The nanobody in these problems covers a mostly helical surface of a TusE/DsrC/DsvC family sulfur relay protein, where aromatic side chains lie among charged ones, and reaches a neighbouring loop. All structures and effects on binding described here are computed rather than measured.

Target sequence: MTSIESTGQPALILCTEDGTEIEFDEEGYFMDETQWSEAVCRKLAAQCGLTEMQDQHWKVLYAYREFYAYNGRAPLNKHLKSATGMSVLEMERLFPGGLKNGARRLCGLPNPKTCQ

Starting nanobody: QVQLVESGGGVVQPGRSLRLSCAASGFTFGIMRMGWYRQAPGKQRELVASIGNILAITNYADSVKGRFTISRDNSKNTMYLQMNSLKPEDTAVYYCATSSSLRTKDGNEDHWGQGTQVTVSS

Computed backbone of the complex, before any changes:
């Protein structure tokens, strides 16, 4: 379904049901953060085997997004722990790929190489 | 589609109170941040107060600190602004707003309500 097209900048494109193309960089991060939505997030999660997003998943993802919106940088694990009330281990178990390689991409924050 | 509907505005005498409500709909799990803005005639729109969803962060303009209280009921997707000790200077159209963007900016929210008029006069 999703194909990789190397046309200079995007390394991955997700096509939605209405034909919208959402572009990702070589490391799987959104190239345009405004294209993030819950619907897009559900599609990305399904591709890594997370087919049923629960309240705890959304709580973690929105903790990432809200922290970034206020602070201009990604939260550290201690910030996520404080915001969600979950242990780091609990959060790691929620996502295929854990926090670093799972939730961090699903939450729609920019590539870490361009921010921290 | 996110929709925001304000209510609770009106005309009151100085020193009285009003409570504004903003009902939000059109999403599954919530909105990151919500805020109240106001705009008096001939002036720029200004932030009055904001409140986070997951983070328990509230912010207030200095001119309303101590008199206004923002709160949020996530079970109803509704934000409130309790406005006490109202002054003529608080007269304005009050808007609720939210953002789906990661950028933090006053006045650049993605979604705005229609506004509700608050008039404080004798």

Numbering is sequential along each chain and follows no antibody scheme. The binder's CDR1 loop lies against target Asp55, Trp58 and Tyr62, CDR2 surrounds target Glu66, and CDR3 reaches target Glu33, Arg65 and Tyr68. Substitutions are always in the binder, and each mutant is compared with the baseline, the best design so far.

## Mutant 1: L55G

Problem: Where does L55G land relative to the baseline?

Solution: Far below it, in the prediction. Leu55 in CDR2 rests against target Glu66, Phe67, Tyr70 and Ala83. The mutant cannot be placed reliably, but glycine presumably gives up this packing and makes the loop more flexible.

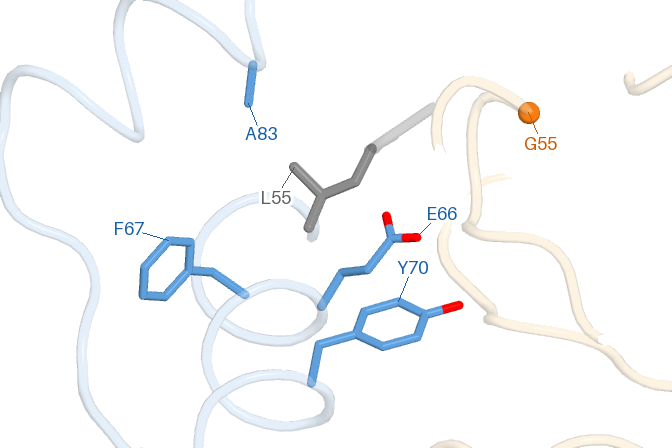
L55G laid onto the earlier pose, with the old side chain gray, the new residue orange, and target Glu66, Phe67, Tyr70 and Ala83 blue. Each close-up shows one of several predicted models, with close polar atoms joined by dashes; the description keeps to bonds found in a majority of the models.

## Mutant 2: I54F

Problem: Would you expect I54F to help the binder engage the target?

Solution: No, it is predicted to hinder engagement severely. Ile54 in CDR2 fits among target Lys59, Tyr62, Ala63 and Ala83. A phenyl ring may be too bulky there, though the mutant's pose is uncertain.

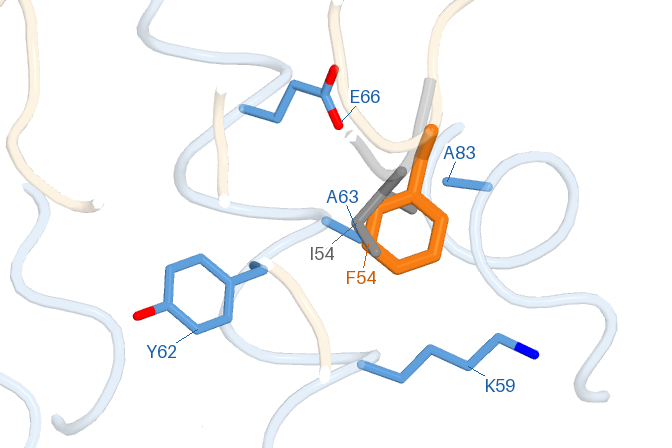
I54F beside target Lys59, Tyr62, Ala63, Glu66 and Ala83.

## Mutant 3: L102M

Problem: Is L102M a weaker or stronger partner for the target?

Solution: Much weaker, as modelled. Leu102 in CDR3 nestles among target Glu33, Arg65, Tyr68 and Leu109. Methionine is also hydrophobic yet gives no dependable pose, suggesting that leucine's branched shape matters.

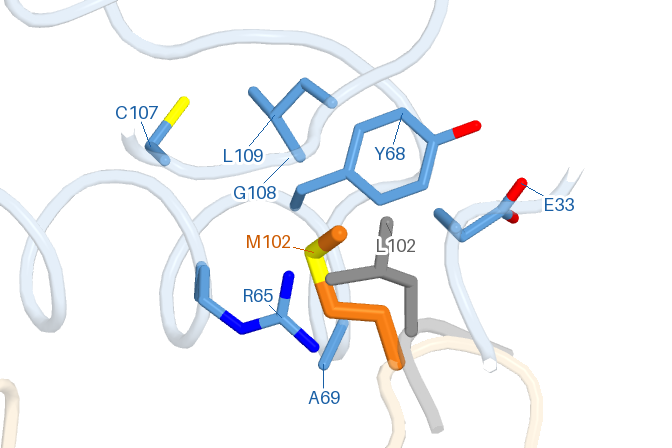
L102M among target Glu33, Arg65, Tyr68 and Leu109.

## Mutant 4: L102A

Problem: In the model, does L102A tighten or loosen the complex?

Solution: It loosens it greatly, leaving the binder's placement unresolved. Alanine's methyl group probably cannot fill the space that Leu102 occupies between target Tyr68 and Leu109.

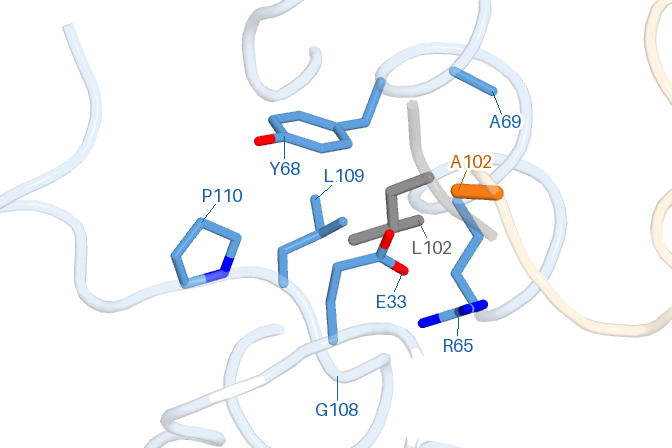
L102A with target Glu33, Arg65, Tyr68 and Leu109.

## Mutant 5: T28A

Problem: How is predicted binding affected by T28A?

Solution: Negatively. Thr28 in CDR1 only grazes target Glu38 and Arg42, and the mutant has no trustworthy pose, so the contacts do not explain the loss.

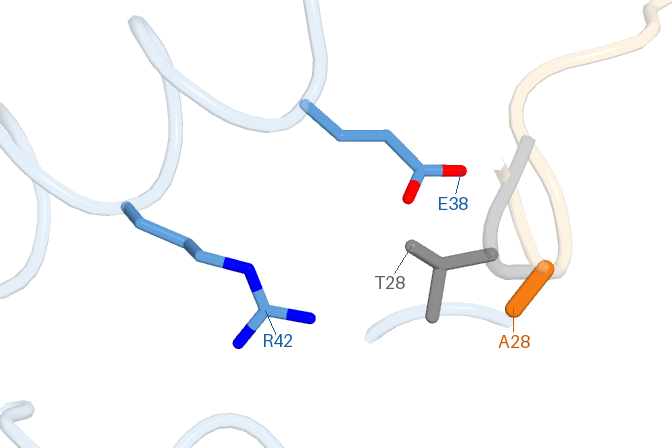
T28A near target Glu38 and Arg42.

## Mutant 6: L102Y

Problem: Where does L102Y rank against the baseline?

Solution: It is computed to fall far below. The new contacts are uncertain, but a large ring with a polar tip plausibly overfills the site Leu102 holds beside target Arg65 and Tyr68.

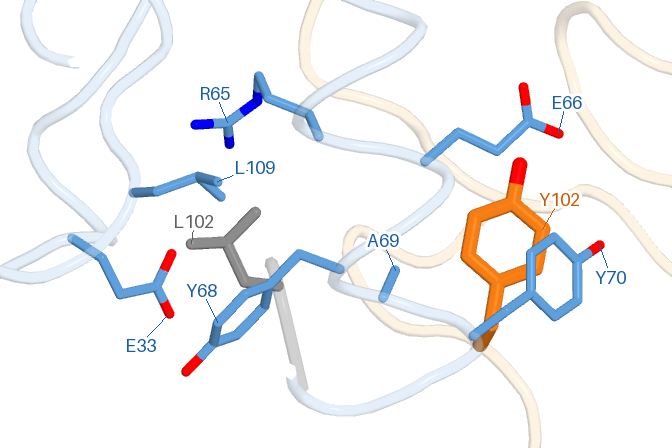
L102Y laid onto the earlier pose, with target Glu33, Arg65, Tyr68 and Leu109.

## Mutant 7: G30S

Problem: Should G30S help the binder engage?

Solution: No, it is expected to hinder engagement badly. Gly30 in CDR1 merely brushes target Glu38 and Tyr62, and the mutant finds no clear pose. Contacts explain little here; the loop may need a backbone conformation that favors glycine.

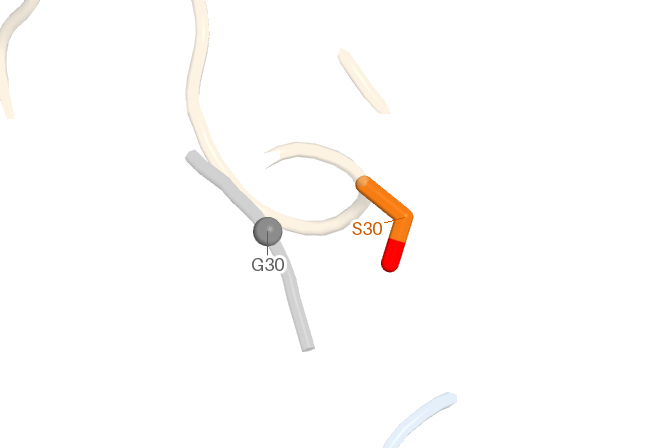
G30S laid onto the earlier pose, with no target residue close enough to draw.

## Mutant 8: M32I

Problem: Does M32I make a weaker or stronger partner?

Solution: Apparently neither, by prediction. Met32 in CDR1 touches target Tyr62 and Arg65, while isoleucine keeps only Tyr62. Binder Phe29 loses its contacts with target Glu38 and Trp58, and target Ala63 passes from binder Ile54 to Leu55. These shifts have little net effect, and Met32 stays.

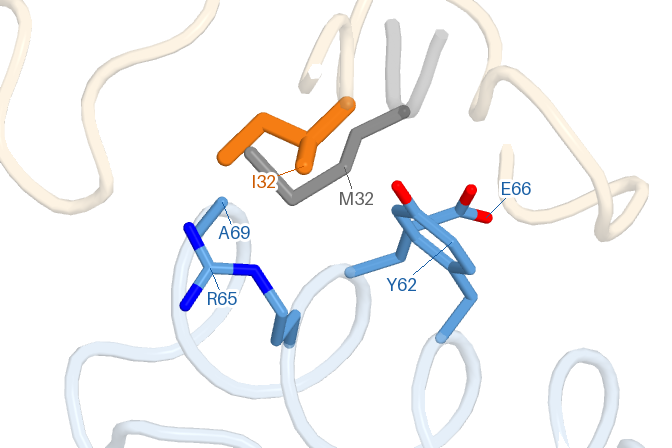
M32I beside target Tyr62, Arg65, Glu66 and Ala69.

## Mutant 9: S100N

Problem: Does S100N tighten or loosen the modelled complex?

Solution: It tightens it. Serine and asparagine at this CDR3 position both hydrogen-bond to target Arg65 through the backbone. Binder Met32 and Arg33 lose packing against target Tyr62 and Tyr70, respectively, so the contacts leave the gain unexplained. S100N joins the baseline.

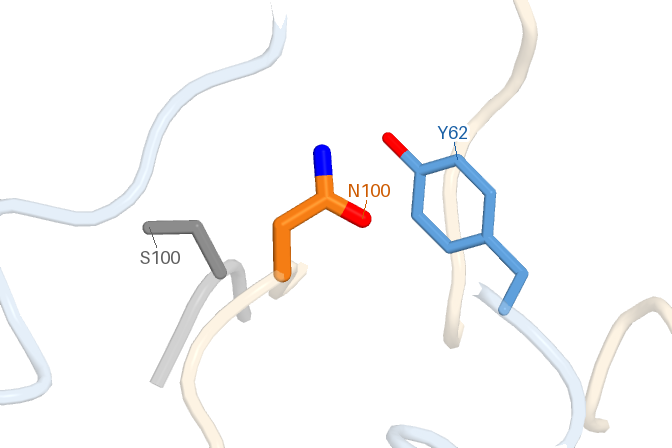
S100N near target Tyr62.

## Mutant 10: T28F/T104I

Problem: How does T28F/T104I affect computed binding?

Solution: Positively. In this baseline, binder Thr28 hydrogen-bonds to target Glu38, whereas Phe28 makes no lasting contact. In CDR3, Thr104 now has no steady partner, while Ile104 lies against target Ala69 and Tyr70. That nonpolar packing may help, but neither substitution is tested alone. Both are carried forward.

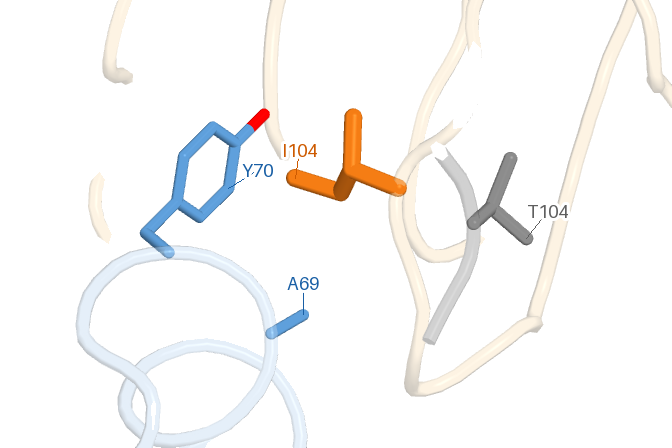
T104I beside target Ala69 and Tyr70.

## Mutant 11: F29P/L55Q

Problem: Where does F29P/L55Q land relative to the baseline?

Solution: Far below it in predicted binding. Pro29 in CDR1 keeps phenylalanine's contacts with target Asp55 and Trp58 and adds Lys59, while Gln55 retains leucine's with target Glu66 and Phe67. Contacts alone therefore miss the cause. Proline may distort its loop, or glutamine may be too polar for the site.

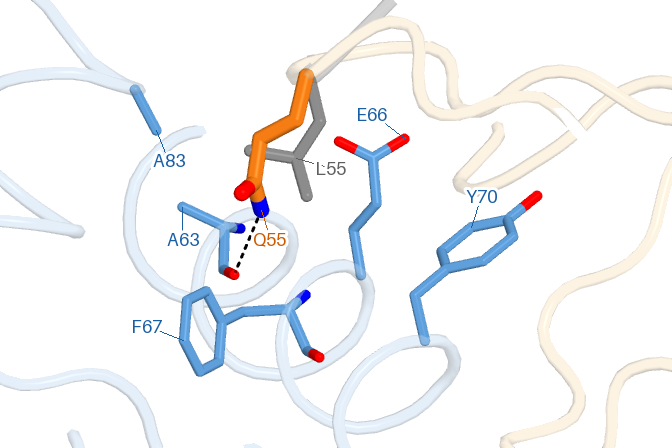
L55Q with target Ala63, Glu66, Phe67, Tyr70 and Ala83.

## Mutant 12: L55N

Problem: Would you expect L55N to aid engagement?

Solution: No, the model says it should hinder it. Asparagine keeps the backbone hydrogen bond to target Glu66 but loses leucine's packing against Glu66 and Phe67. The hydrophobic side chain seems to contribute something that the backbone bond cannot replace.

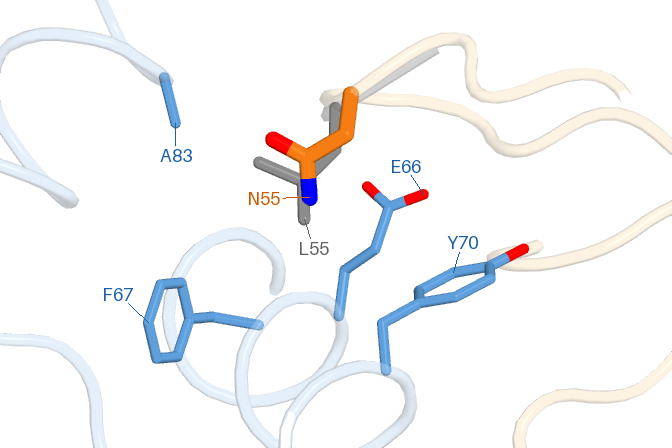
L55N beside target Glu66, Phe67, Tyr70 and Ala83.

## Mutant 13: F28R/I104Y

Problem: Is F28R/I104Y a weaker or stronger partner?

Solution: Neither, as computed. Binder Phe28 has no stable contact, and Arg28 brings a positive charge near target Arg42. Binder Tyr104 covers target Ala69 and Tyr70 as isoleucine does. Both positions may be tolerant, or the effects may cancel. The baseline is unchanged.

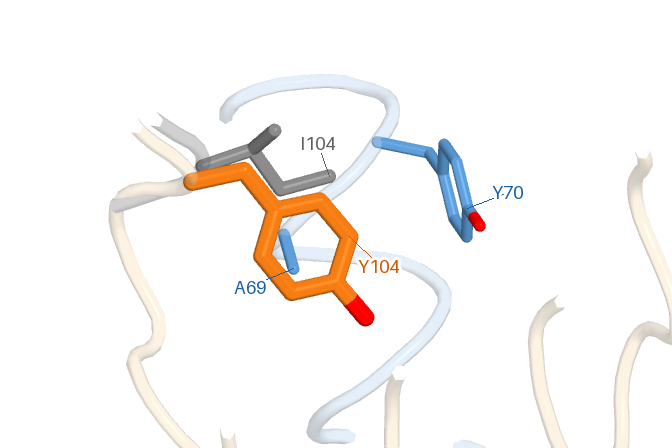
I104Y beside target Ala69 and Tyr70.

## Mutant 14: F29S

Problem: In the model, is the complex tighter or looser with F29S?

Solution: Looser. Binder Phe29 leans on target Asp55 and Trp58, and serine loses both, probably because it is too small to reach. A new backbone hydrogen bond from binder Gly30 to target Tyr62 does not make up the difference.

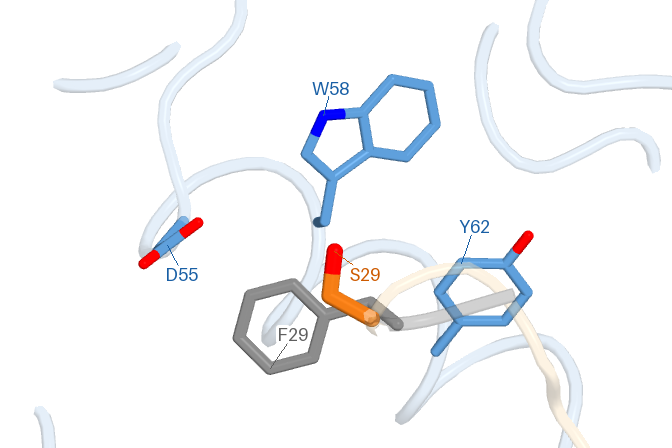
F29S with target Asp55, Trp58 and Tyr62.

## Mutant 15: R103S

Problem: How is predicted binding affected by R103S?

Solution: Negatively. In this baseline, Arg103 in CDR3 forms a salt bridge with target Glu33 and a hydrogen bond to Tyr68. Short, uncharged serine keeps neither, which likely accounts for the decline.

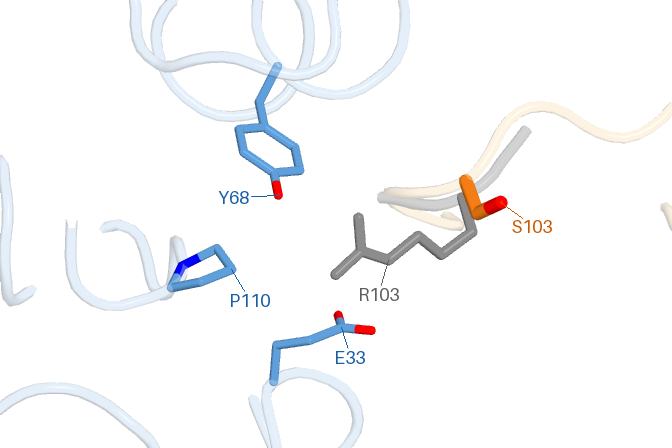
R103S near target Glu33, Tyr68 and Pro110.

## Mutant 16: G52L

Problem: Where does G52L stand against the baseline?

Solution: Above it, in the prediction. Gly52 in CDR2 scarcely reaches target Glu66 and Tyr70, whereas leucine settles against Tyr70. Binder Ile104 loses its contact with that tyrosine, but the new hydrophobic cover apparently outweighs this. G52L joins the baseline.

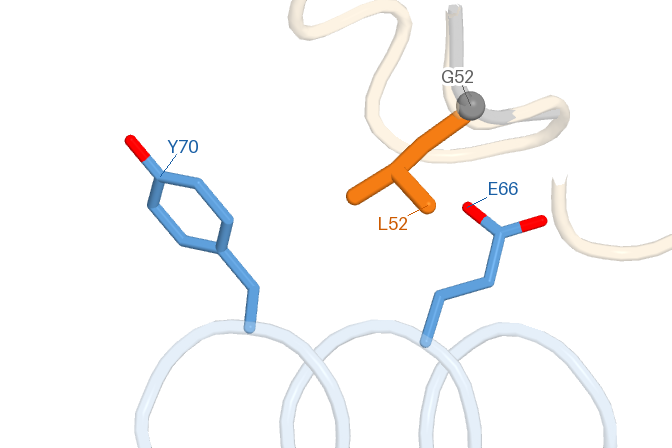
G52L beside target Glu66 and Tyr70.

## Mutant 17: L102F

Problem: Should L102F help the binder engage?

Solution: No, it is predicted to hinder engagement greatly. Leu102 still sits among target Glu33, Arg65, Tyr68 and Leu109, and phenylalanine yields no reliable pose. Together with methionine, alanine and tyrosine, this suggests a site that selects for shape as well as hydrophobicity.

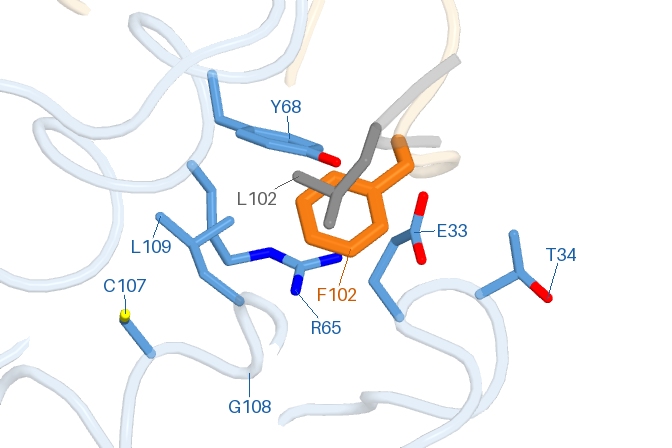
L102F among target Glu33, Arg65, Tyr68 and Leu109.

## Mutant 18: F29Y/M32I

Problem: Does F29Y/M32I make a weaker or stronger partner?

Solution: A much weaker one, as modelled. Binder Tyr29 keeps the packing against target Asp55, Trp58 and Tyr62, but its backbone hydrogen bond moves from Glu38 to Tyr62. Binder Ile32 trades target Tyr62 for Ala69, and Ile54 loses target Ala63. M32I alone is neutral on an earlier baseline, which casts suspicion on the added hydroxyl without isolating it.

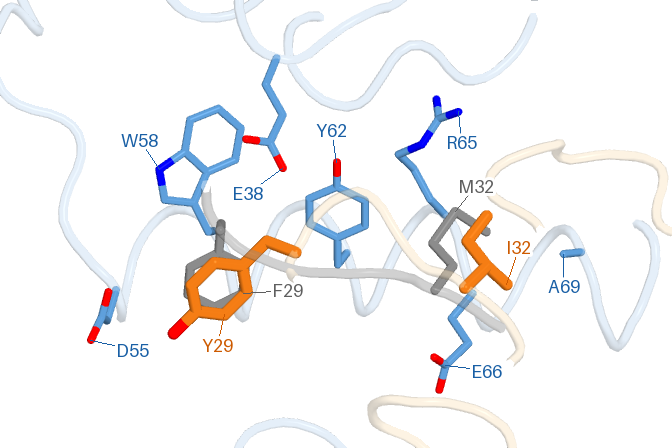
F29Y/M32I with target Glu38, Asp55, Trp58, Tyr62, Arg65, Glu66 and Ala69.

## Mutant 19: M32G

Problem: Does M32G tighten or loosen the modelled complex?

Solution: It loosens it. Binder Met32 spans target Tyr62, Arg65 and Glu66, while glycine hardly meets the surface and probably leaves a gap. Binder Phe28 gains packing against target Trp58, and Gly30 a backbone hydrogen bond to target Tyr62, but these do not compensate.

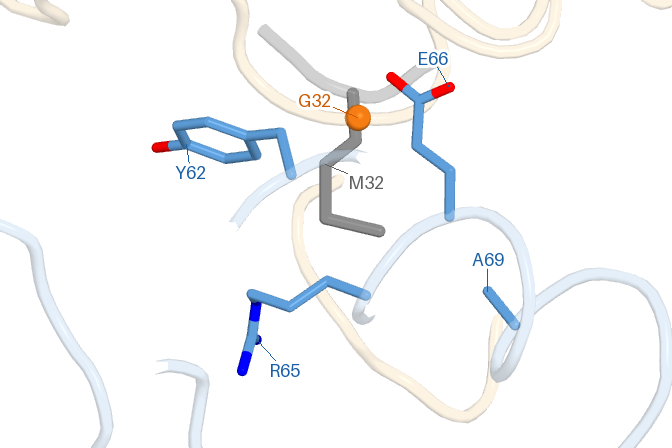
M32G beside target Tyr62, Arg65, Glu66 and Ala69.

## What this target wants

The best design overall is T28F/G52L/S100N/T104I. It is predicted to bind far better than the start, and its interface is modelled with confidence.

Final nanobody: QVQLVESGGGVVQPGRSLRLSCAASGFFFGIMRMGWYRQAPGKQRELVASILNILAITNYADSVKGRFTISRDNSKNTMYLQMNSLKPEDTAVYYCATSNSLRIKDGNEDHWGQGTQVTVSS

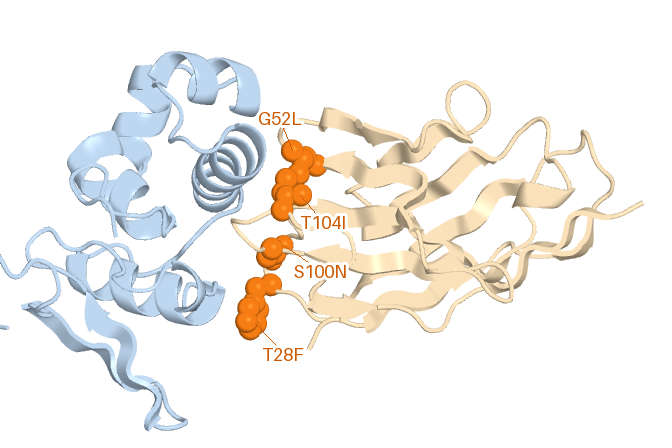
The final complex, with the target pale blue, the binder pale orange and the side chains that differ from the start as orange spheres.

The predictions favor closely fitted hydrophobic side chains from all three binder loops. In CDR1, Phe29 covers target Asp55, Trp58 and Tyr62, with a sizeable nonpolar residue at position 32 alongside. In CDR2, aliphatic Ile54 and Leu55 lie against target Tyr62 and Phe67, respectively, Leu52 and Ile57 cover target Tyr70, and the backbone of residues 53 to 55 hydrogen-bonds to target Glu66. In CDR3, position 102 prefers leucine to every alternative tried, and Arg103 supplies a positive charge for target Glu33.

The predictions also favor binder Asn100, for no evident reason in the contacts, and Phe28 with Ile104, although that pair appears replaceable. They argue against aromatic rings at binder positions 54 and 102, glycine or polar residues at 55, shrinking the side chains at 29, 32, 102 or 103, and serine in place of Gly30.